The target is a type II toxin-antitoxin system MqsA family antitoxin from Oceanispirochaeta crateris.

Target sequence: MQGVIMLKDQCPICGGDLIRETRKFTSNYKDQEYSYDQIGDWCDECDESFFGPEDLKVSKKERTDKKREIDHLLRTEEIKQFRSKMKLSQKDASILFGGGPMAFSKYERGEQSQSRSTDILMKLLLNNTISLDDIKKVDCV

Starting binder sequence: DLKDAIAKIFKKNYGKNTEEFQKKVAELLKEYGREDLEDEVIELMREVKEETGENDPEYKAQLRYVMKEILEKIKEEE

Computed backbone of the complex, before any changes:
Amino acid sequence: MQGVIMLKDQCPICGGDLIRETRKFTSNYKDQEYSYDQIGDWCDECDESFFGPEDLKVSKKERTDKKREIDHLLRTEEIKQFRSKMKLSQKDASILFGGGPMAFSKYERGEQSQSRSTDILMKLLLNNTISLDDIKKVDCV
Amino acid sequence: DLKDAIAKIFKKNYGKNTEEFQKKVAELLKEYGREDLEDEVIELMREVKEETGENDPEYKAQLRYVMKEILEKIKEEE
Repeated sequence: MQGVIMLKDQCPICGGDLIRETRKFTSNYKDQEYSYDQIGDWCDECDESFFGPEDLKVSKKERTDKKREIDHLLRTEEIKQFRSKMKLSQKDASILFGGGPMAFSKYERGEQSQSRSTDILMKLLLNNTISLDDIKKVDCV
Repeated sequence: DLKDAIAKIFKKNYGKNTEEFQKKVAELLKEYGREDLEDEVIELMREVKEETGENDPEYKAQLRYVMKEILEKIKEEE
């Protein structure tokens, strides 16, 4: 037999088989439930789950966006659309809004959420309440 | 034995302070002469803390992952 047989680990809690797959996991943020797709090891015998650090990195962007929904912040796709509308690179956006040279890269990967003040500023620009010229005028004062 | 003691510590410390938990595991490893695993526990717990907070439901799943990794290391060496 030339095929690869994937051996399943035993659950260290109950001794049942661990199944490696993606399942819905429900978490809490600010007393609100949210759910996302999570790769991990799962035991159907005792209903326990096992997530390594790399497993959580896979779900990081989705989890951040779910929290953004609860916090009423722009999500990853909306932040990308904001940058496109303003014709800003990630670097130029990070310079303009502050937060460090990698700020918008981190926002768009879900590694860090934007502050509420940054979020409000983006929304004001998106709805044309202010313009980039308005920001440049204040920045020059 | 060491495996049973580790399992009990993980079960009792779900949702507890990560530093206190890590200290208790290190003390247990020292008691059983397995200080060779201490650095691995420290690194695994550091990675867990970077990804989730101690109050997150995901934290418990990561602690169970750490327990599984440590127990597998002990089995491999036996």

All structures and binding outcomes here come from computational prediction, and none has been measured in an experiment.

The first design makes the edits E58M and M67F in the binder's fourth helix, and it comes out about level with the start in the prediction. Glu58 hydrogen bonds to the target's Ser27 and Tyr36, while methionine gives up those bonds and lies against target Leu56 and Arg63. Phe67 keeps the methionine's contact with target Pro12 but loses Ile13. New salt bridges from binder Glu51 to target Arg63 and Lys67 may offset the losses. The start remains the running best.

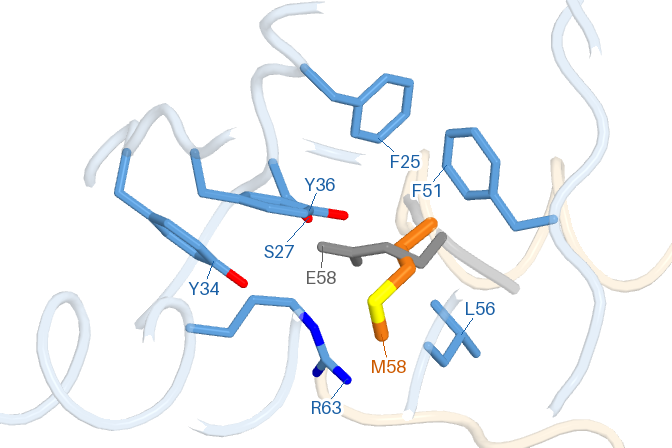
E58M near target Ser27, Tyr36, Leu56 and Arg63, with the old side chain gray, the new one orange and target residues blue. Each close-up shows one of several predicted models, with close polar atoms joined by dashes; the text goes by what most predictions agree on, which may be fewer bonds.

Combining Q62N, R64E, K68I and L71I is computed to be strongly unfavorable. No reliable pose emerges, so only the old contacts offer clues. Binder Arg64 forms a salt bridge with target Glu48, and a glutamate there could bring two negative charges together, though any of these edits may contribute.

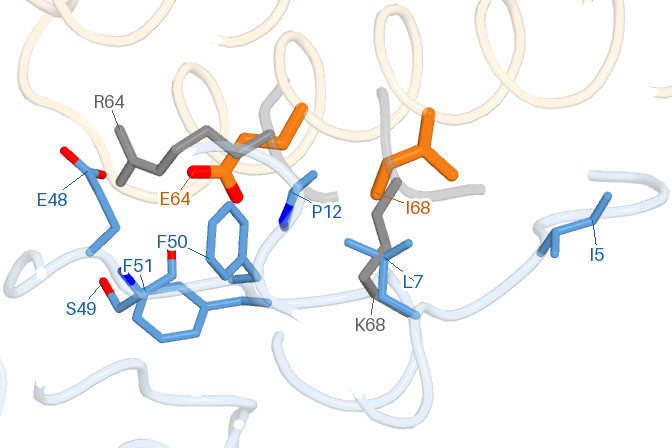
R64E and K68I with target Pro12, Glu48, Ser49 and Phe50.

Next come E47K, E58Q, R64Q and M67I, together expected to reduce affinity sharply. Lys47 loses touch with target Pro53, Gln58 drops the hydrogen bonds to target Ser27 and Tyr36, and Ile67 leaves target Pro12 and Ile13. Gln64 still bonds to the backbone of target Ser49 but cannot form a salt bridge. Contacts gained elsewhere apparently fail to cover such widespread losses.

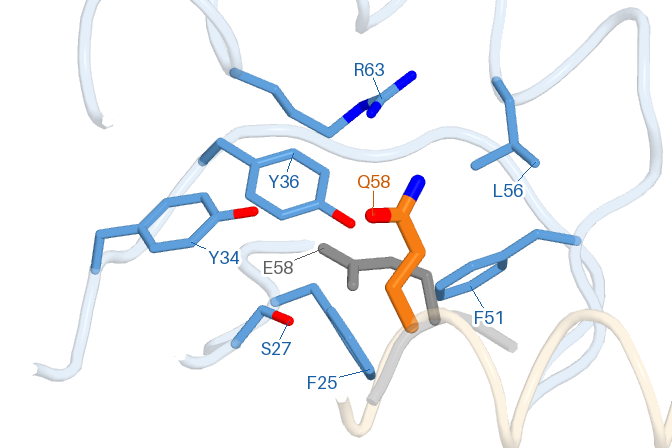
E58Q with target Phe25, Ser27, Tyr36, Leu56 and Arg63.

The pair Q62L and M67I is predicted to destabilize the complex greatly. Leu62 trades target Phe51 for Gly52 and Pro53, while binder Tyr65 loses target Phe50. Ile67 again has no lasting contact, perhaps because its short, branched side chain cannot reach as far as methionine.

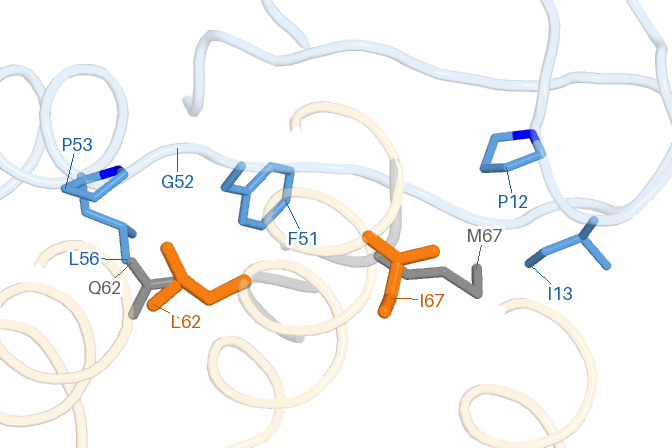
Q62L and M67I with target Pro12, Ile13, Phe51, Pro53 and Leu56.

With E47K, E51R, E58G and M67I, the design falls far behind in the prediction and has no dependable pose. Binder Glu47 and Glu51, both beside target Pro53, turn positive near a target helix rich in lysine and arginine. Repulsion is plausible, but glycine also removes the side-chain bonds at position 58 and may loosen the binder's helix.

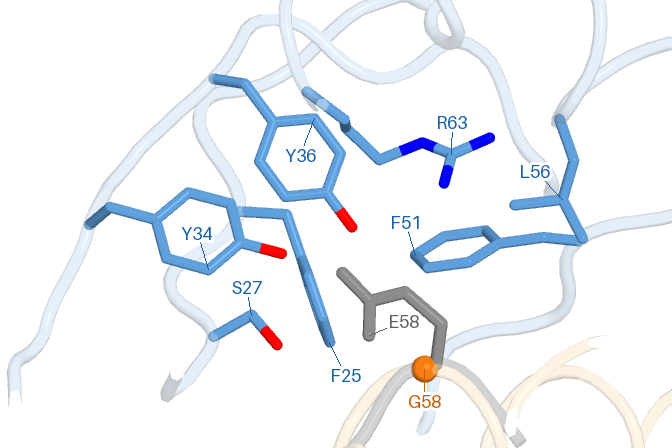
E58G with target Phe25, Ser27 and Tyr36.

E58P together with R64A is expected to hurt badly, and the model cannot place the binder with confidence. Neither new side chain can make the old hydrogen bonds, from binder Glu58 to target Ser27 and Tyr36 or from binder Arg64 to target Ser49. The pairing hides how much each edit costs.

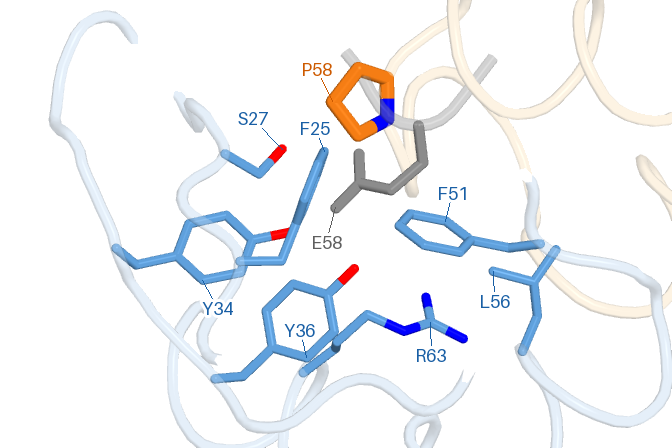
E58P with target Phe25, Ser27 and Tyr36.

The design carrying T52S and K68E is computed to be unfavorable. Binder Thr52, in a loop, only grazes target Leu56, but Lys68 rests on target Pro12, Leu18 and Phe50. Glu68 merely brushes target Leu7, and the binder shifts, bringing its Phe10 and Tyr14 into contact. Lysine's long hydrocarbon stem probably suits this nonpolar patch better.

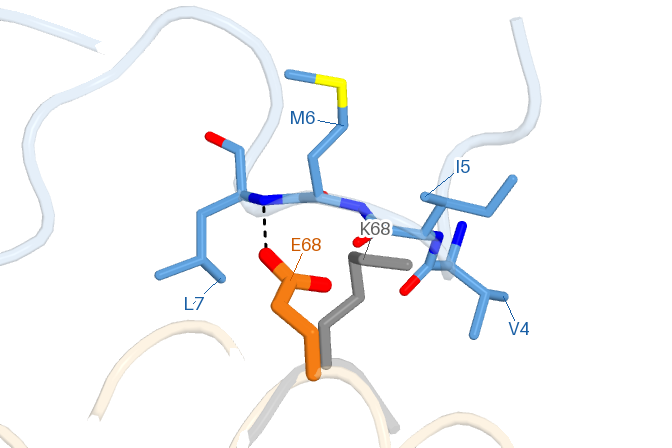
K68E near target Met6 and Leu7, with the earlier binder overlaid on this design's pose.

E58D with M67F is expected to reduce affinity by a wide margin, leaving no trustworthy pose. Phe67 was tolerated alongside Met58, so suspicion falls on the aspartate or the combination. Aspartate keeps the charge but may be too short to take over glutamate's contacts with the target.

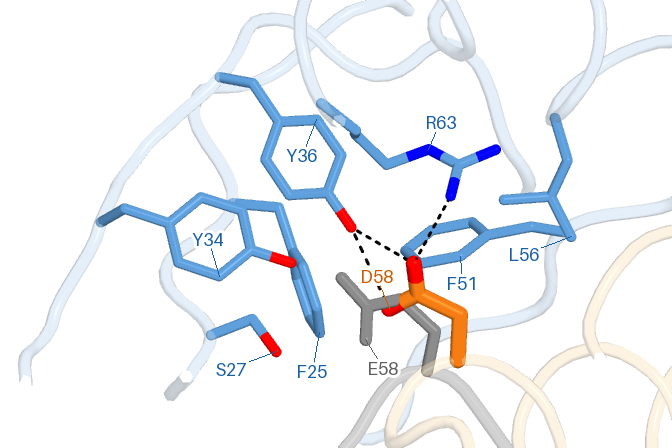
E58D with target Phe25, Ser27, Tyr36 and Leu56.

A design with E51K, P57I, A61Y and R64Y lands far behind in the prediction. Binder Pro57 normally sits on target Phe25 and Ser27, and Ala61 lies close enough to target Phe51 for their backbones to hydrogen bond. Tyrosine could crowd that close approach, though without a credible pose this is a guess.

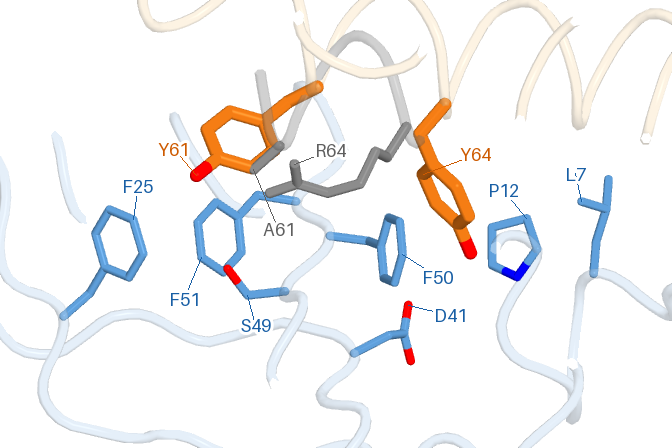
R64Y and A61Y with target Phe25, Ser49, Phe50 and Phe51.

The edits E58R, Y65F, M67V and L71I are predicted to destabilize the complex severely, and no convincing pose forms. Binder Tyr65 covers the target from Phe50 to Pro53, and phenylalanine keeps its ring. The charge reversal near target Arg63 and the shorter side chain facing target Pro12 are plausible causes, but neither is tested alone.

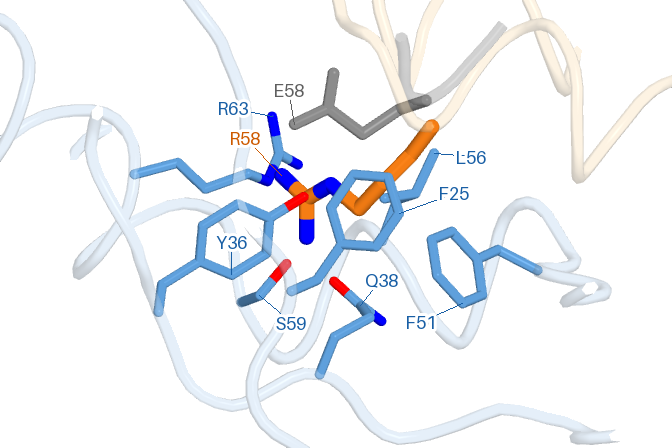
E58R near target Phe25, Tyr36 and Arg63, with the variant overlaid on the earlier design's pose.

K11L, P57W, E58Q and Y65F together are computed to be highly unfavorable, again without a settled pose. Binder Lys11 has no regular contact to lose, whereas tryptophan puts a large ring where compact Pro57 meets target Phe25. Poor fit there is one possibility among several.

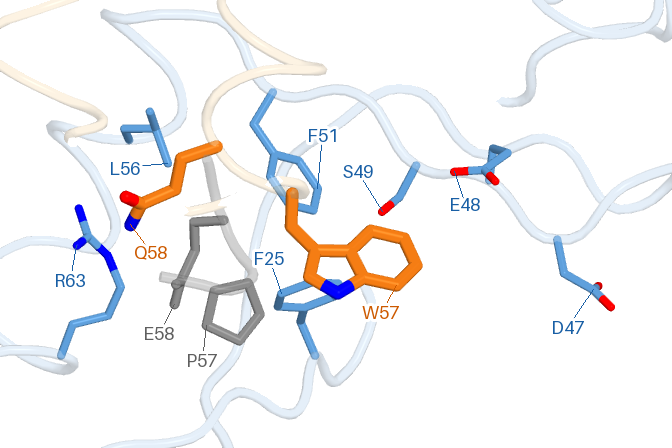
E58Q and P57W with target Phe25, Phe51 and Leu56.

R64T with E72N is expected to leave affinity about unchanged, so the start is still the running best. Thr64 retains target Phe50 and the hydrogen bond to the Ser49 backbone, while binder Lys60 takes over the salt bridge to target Glu48. Asn72 loses only a glancing contact with target Asp9. Arginine at 64 is evidently replaceable in this setting.

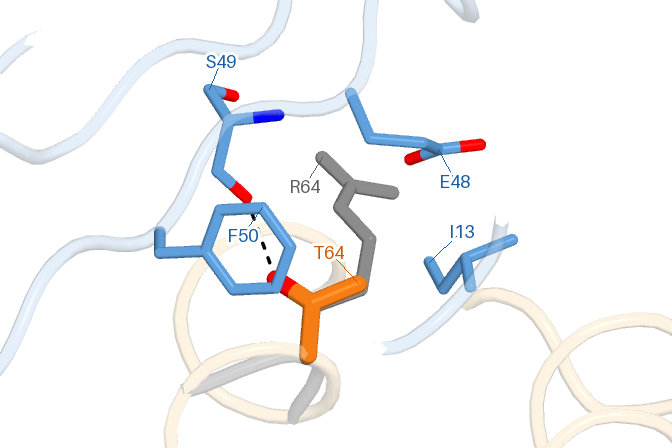
R64T with target Ile13, Glu48, Ser49 and Phe50.

A61V and K68H are expected to hurt considerably, and the binder's placement becomes uncertain. Branched valine may obstruct the backbone bond to target Phe51, and histidine may fit poorly where flexible lysine lay across target Pro12, Leu18 and Phe50.

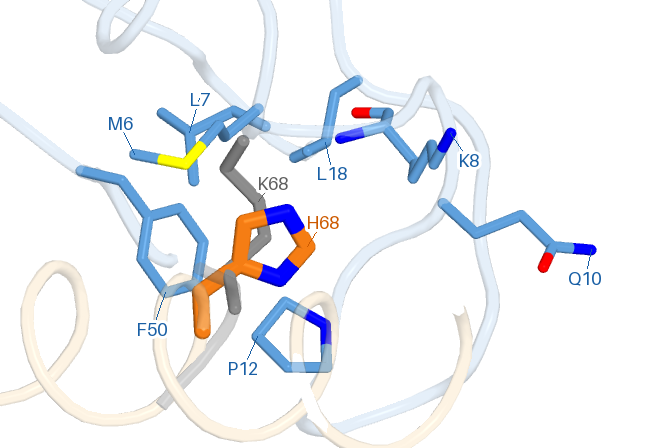
K68H with target Pro12, Leu18 and Phe50.

The pair A7V and E54P comes out ahead in the prediction and becomes the running best. Val7, in the binder's first helix, just reaches target Pro12, and loop position 54 makes no lasting contact before or after. Binder Glu51 even loses target Pro53 and Lys57. The contacts do not explain the gain, though proline might stiffen the loop.

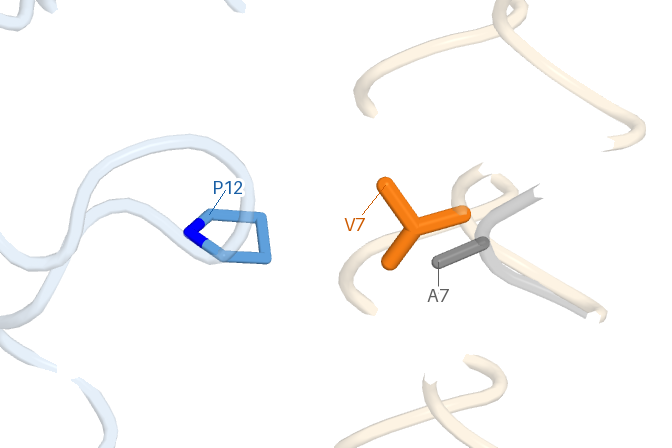
A7V beside target Pro12.

Adding N17S, T52V, E58P and E72K is predicted to stabilize the complex, and all four are carried into the running best. Lys72 forms a salt bridge with target Asp9, a natural partner for a positive charge. Pro58 gives up glutamate's hydrogen bonds but rests on target Phe25 and Ser27, and it sits near the start of its helix, where proline is easily accommodated. Binder Asp56 now bonds to target Ser27. Val52 grazes target Asn28, Tyr29 and Lys67, and Ser17 stays out of contact. No edit can take sole credit, but E58P, which fared badly beside R64A, is compatible with this background.

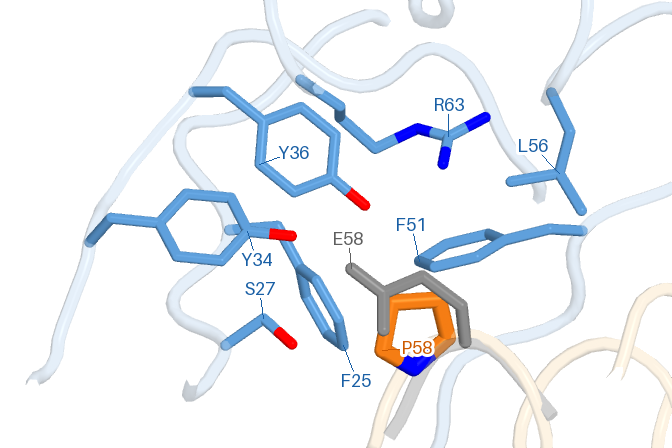
E58P with target Phe25, Ser27, Tyr34 and Tyr36.

K8E and V66I, made on this new running best, are computed to be very unfavorable. Neither position holds a contact with the target before or after. Yet binder Glu51 loses its salt bridges to target Lys60 and Lys67, and binder Asp56 its bond to target Ser27, suggesting an indirect effect through the binder's own structure.

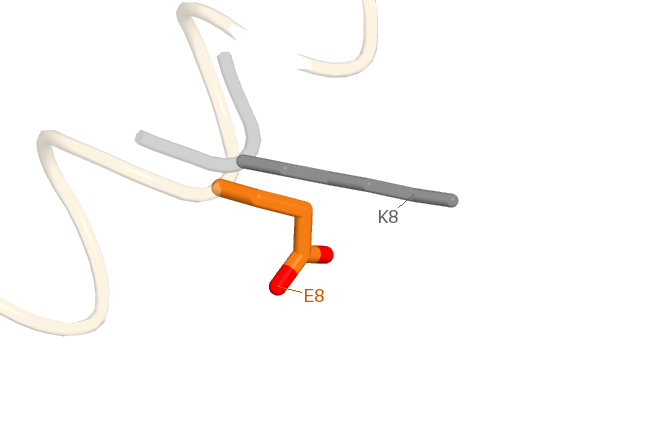
K8E, with no target residue near enough to draw.

The set E51Q, R64Y, K68Q and K72F is expected to reduce affinity steeply. Each edit removes a charge that was paired with the target: Glu51 with Lys60, Arg63 and Lys67, Arg64 with Glu48, Lys68 with Asp9 and Asp41, and Lys72 with Asp9. The neutral replacements make sparse contact or none, and the pose shifts, taking binder Pro57 and Pro58 off target Phe25. The charges probably help position the binder collectively.

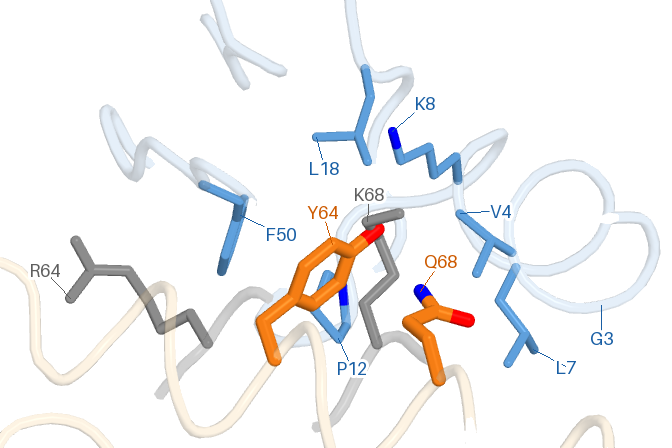
R64Y and K68Q with target Leu7, Pro12, Leu18 and Phe50.

A61N with V66I finishes far behind the running best in the prediction. Asn61 keeps the backbone bond to target Phe51 and adds hydrogen bonds to target Ser49, but binder Arg64 loses its bond to that serine's side chain, and binder Glu51 its salt bridge to target Lys67. Ile66 stays away from the target. Since V66I appears in both this setback and the one with K8E, the asparagine may not be responsible.

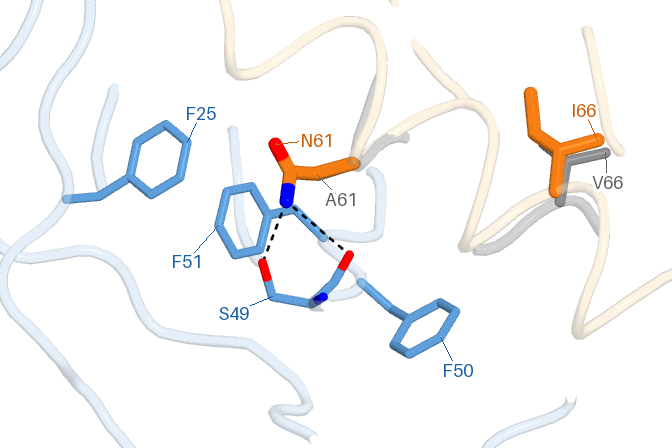
A61N and V66I with target Phe25, Ser49, Phe50 and Phe51.

The best design overall carries A7V, N17S, T52V, E54P, E58P and E72K. It comes out ahead of the start in the prediction, with a confidently modelled interface.

Final binder sequence: DLKDAIVKIFKKNYGKSTEEFQKKVAELLKEYGREDLEDEVIELMREVKEEVGPNDPPYKAQLRYVMKEILKKIKEEE

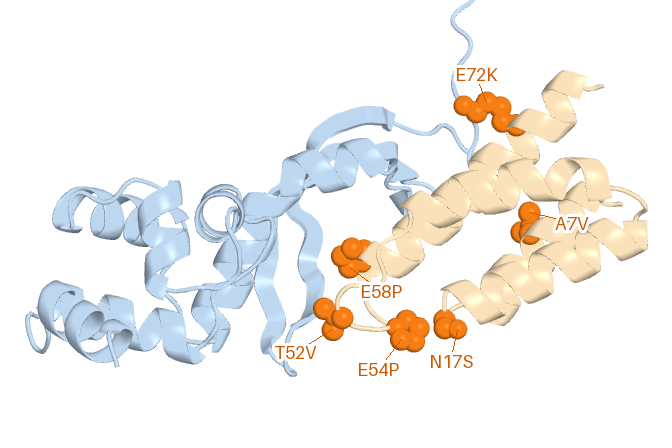
The whole final complex, with the target pale blue, the binder pale orange and side chains that differ from the start as orange spheres.

For this target, the predictions favor a binder helix laid along target residues Glu48 to Pro53. On the binder, that means a small Ala61 whose backbone bonds to target Phe51, an aromatic Tyr65 over target Phe50 to Pro53, and Gln62 against target Leu56. Position 64 should hydrogen bond to target Ser49 and touch Phe50, as arginine or threonine can, although the glutamine variant suggests this is no guarantee. Prolines at 57 and 58 suit target Phe25, with binder Asp56 bonding to target Ser27, and a long nonpolar Met67 reaches target Pro12 and Ile13.

Around this core, the predictions favor complementary charges: binder Glu51 facing the target's Lys60, Arg63 and Lys67, and binder Lys68 and Lys72 facing its acidic patch at Asp9 and Asp41. They discourage stripping or reversing these charges, enlarging position 61, and placing short branched residues at 67 or isoleucine at 66, with the caveat that each of these changes was tried only alongside other edits.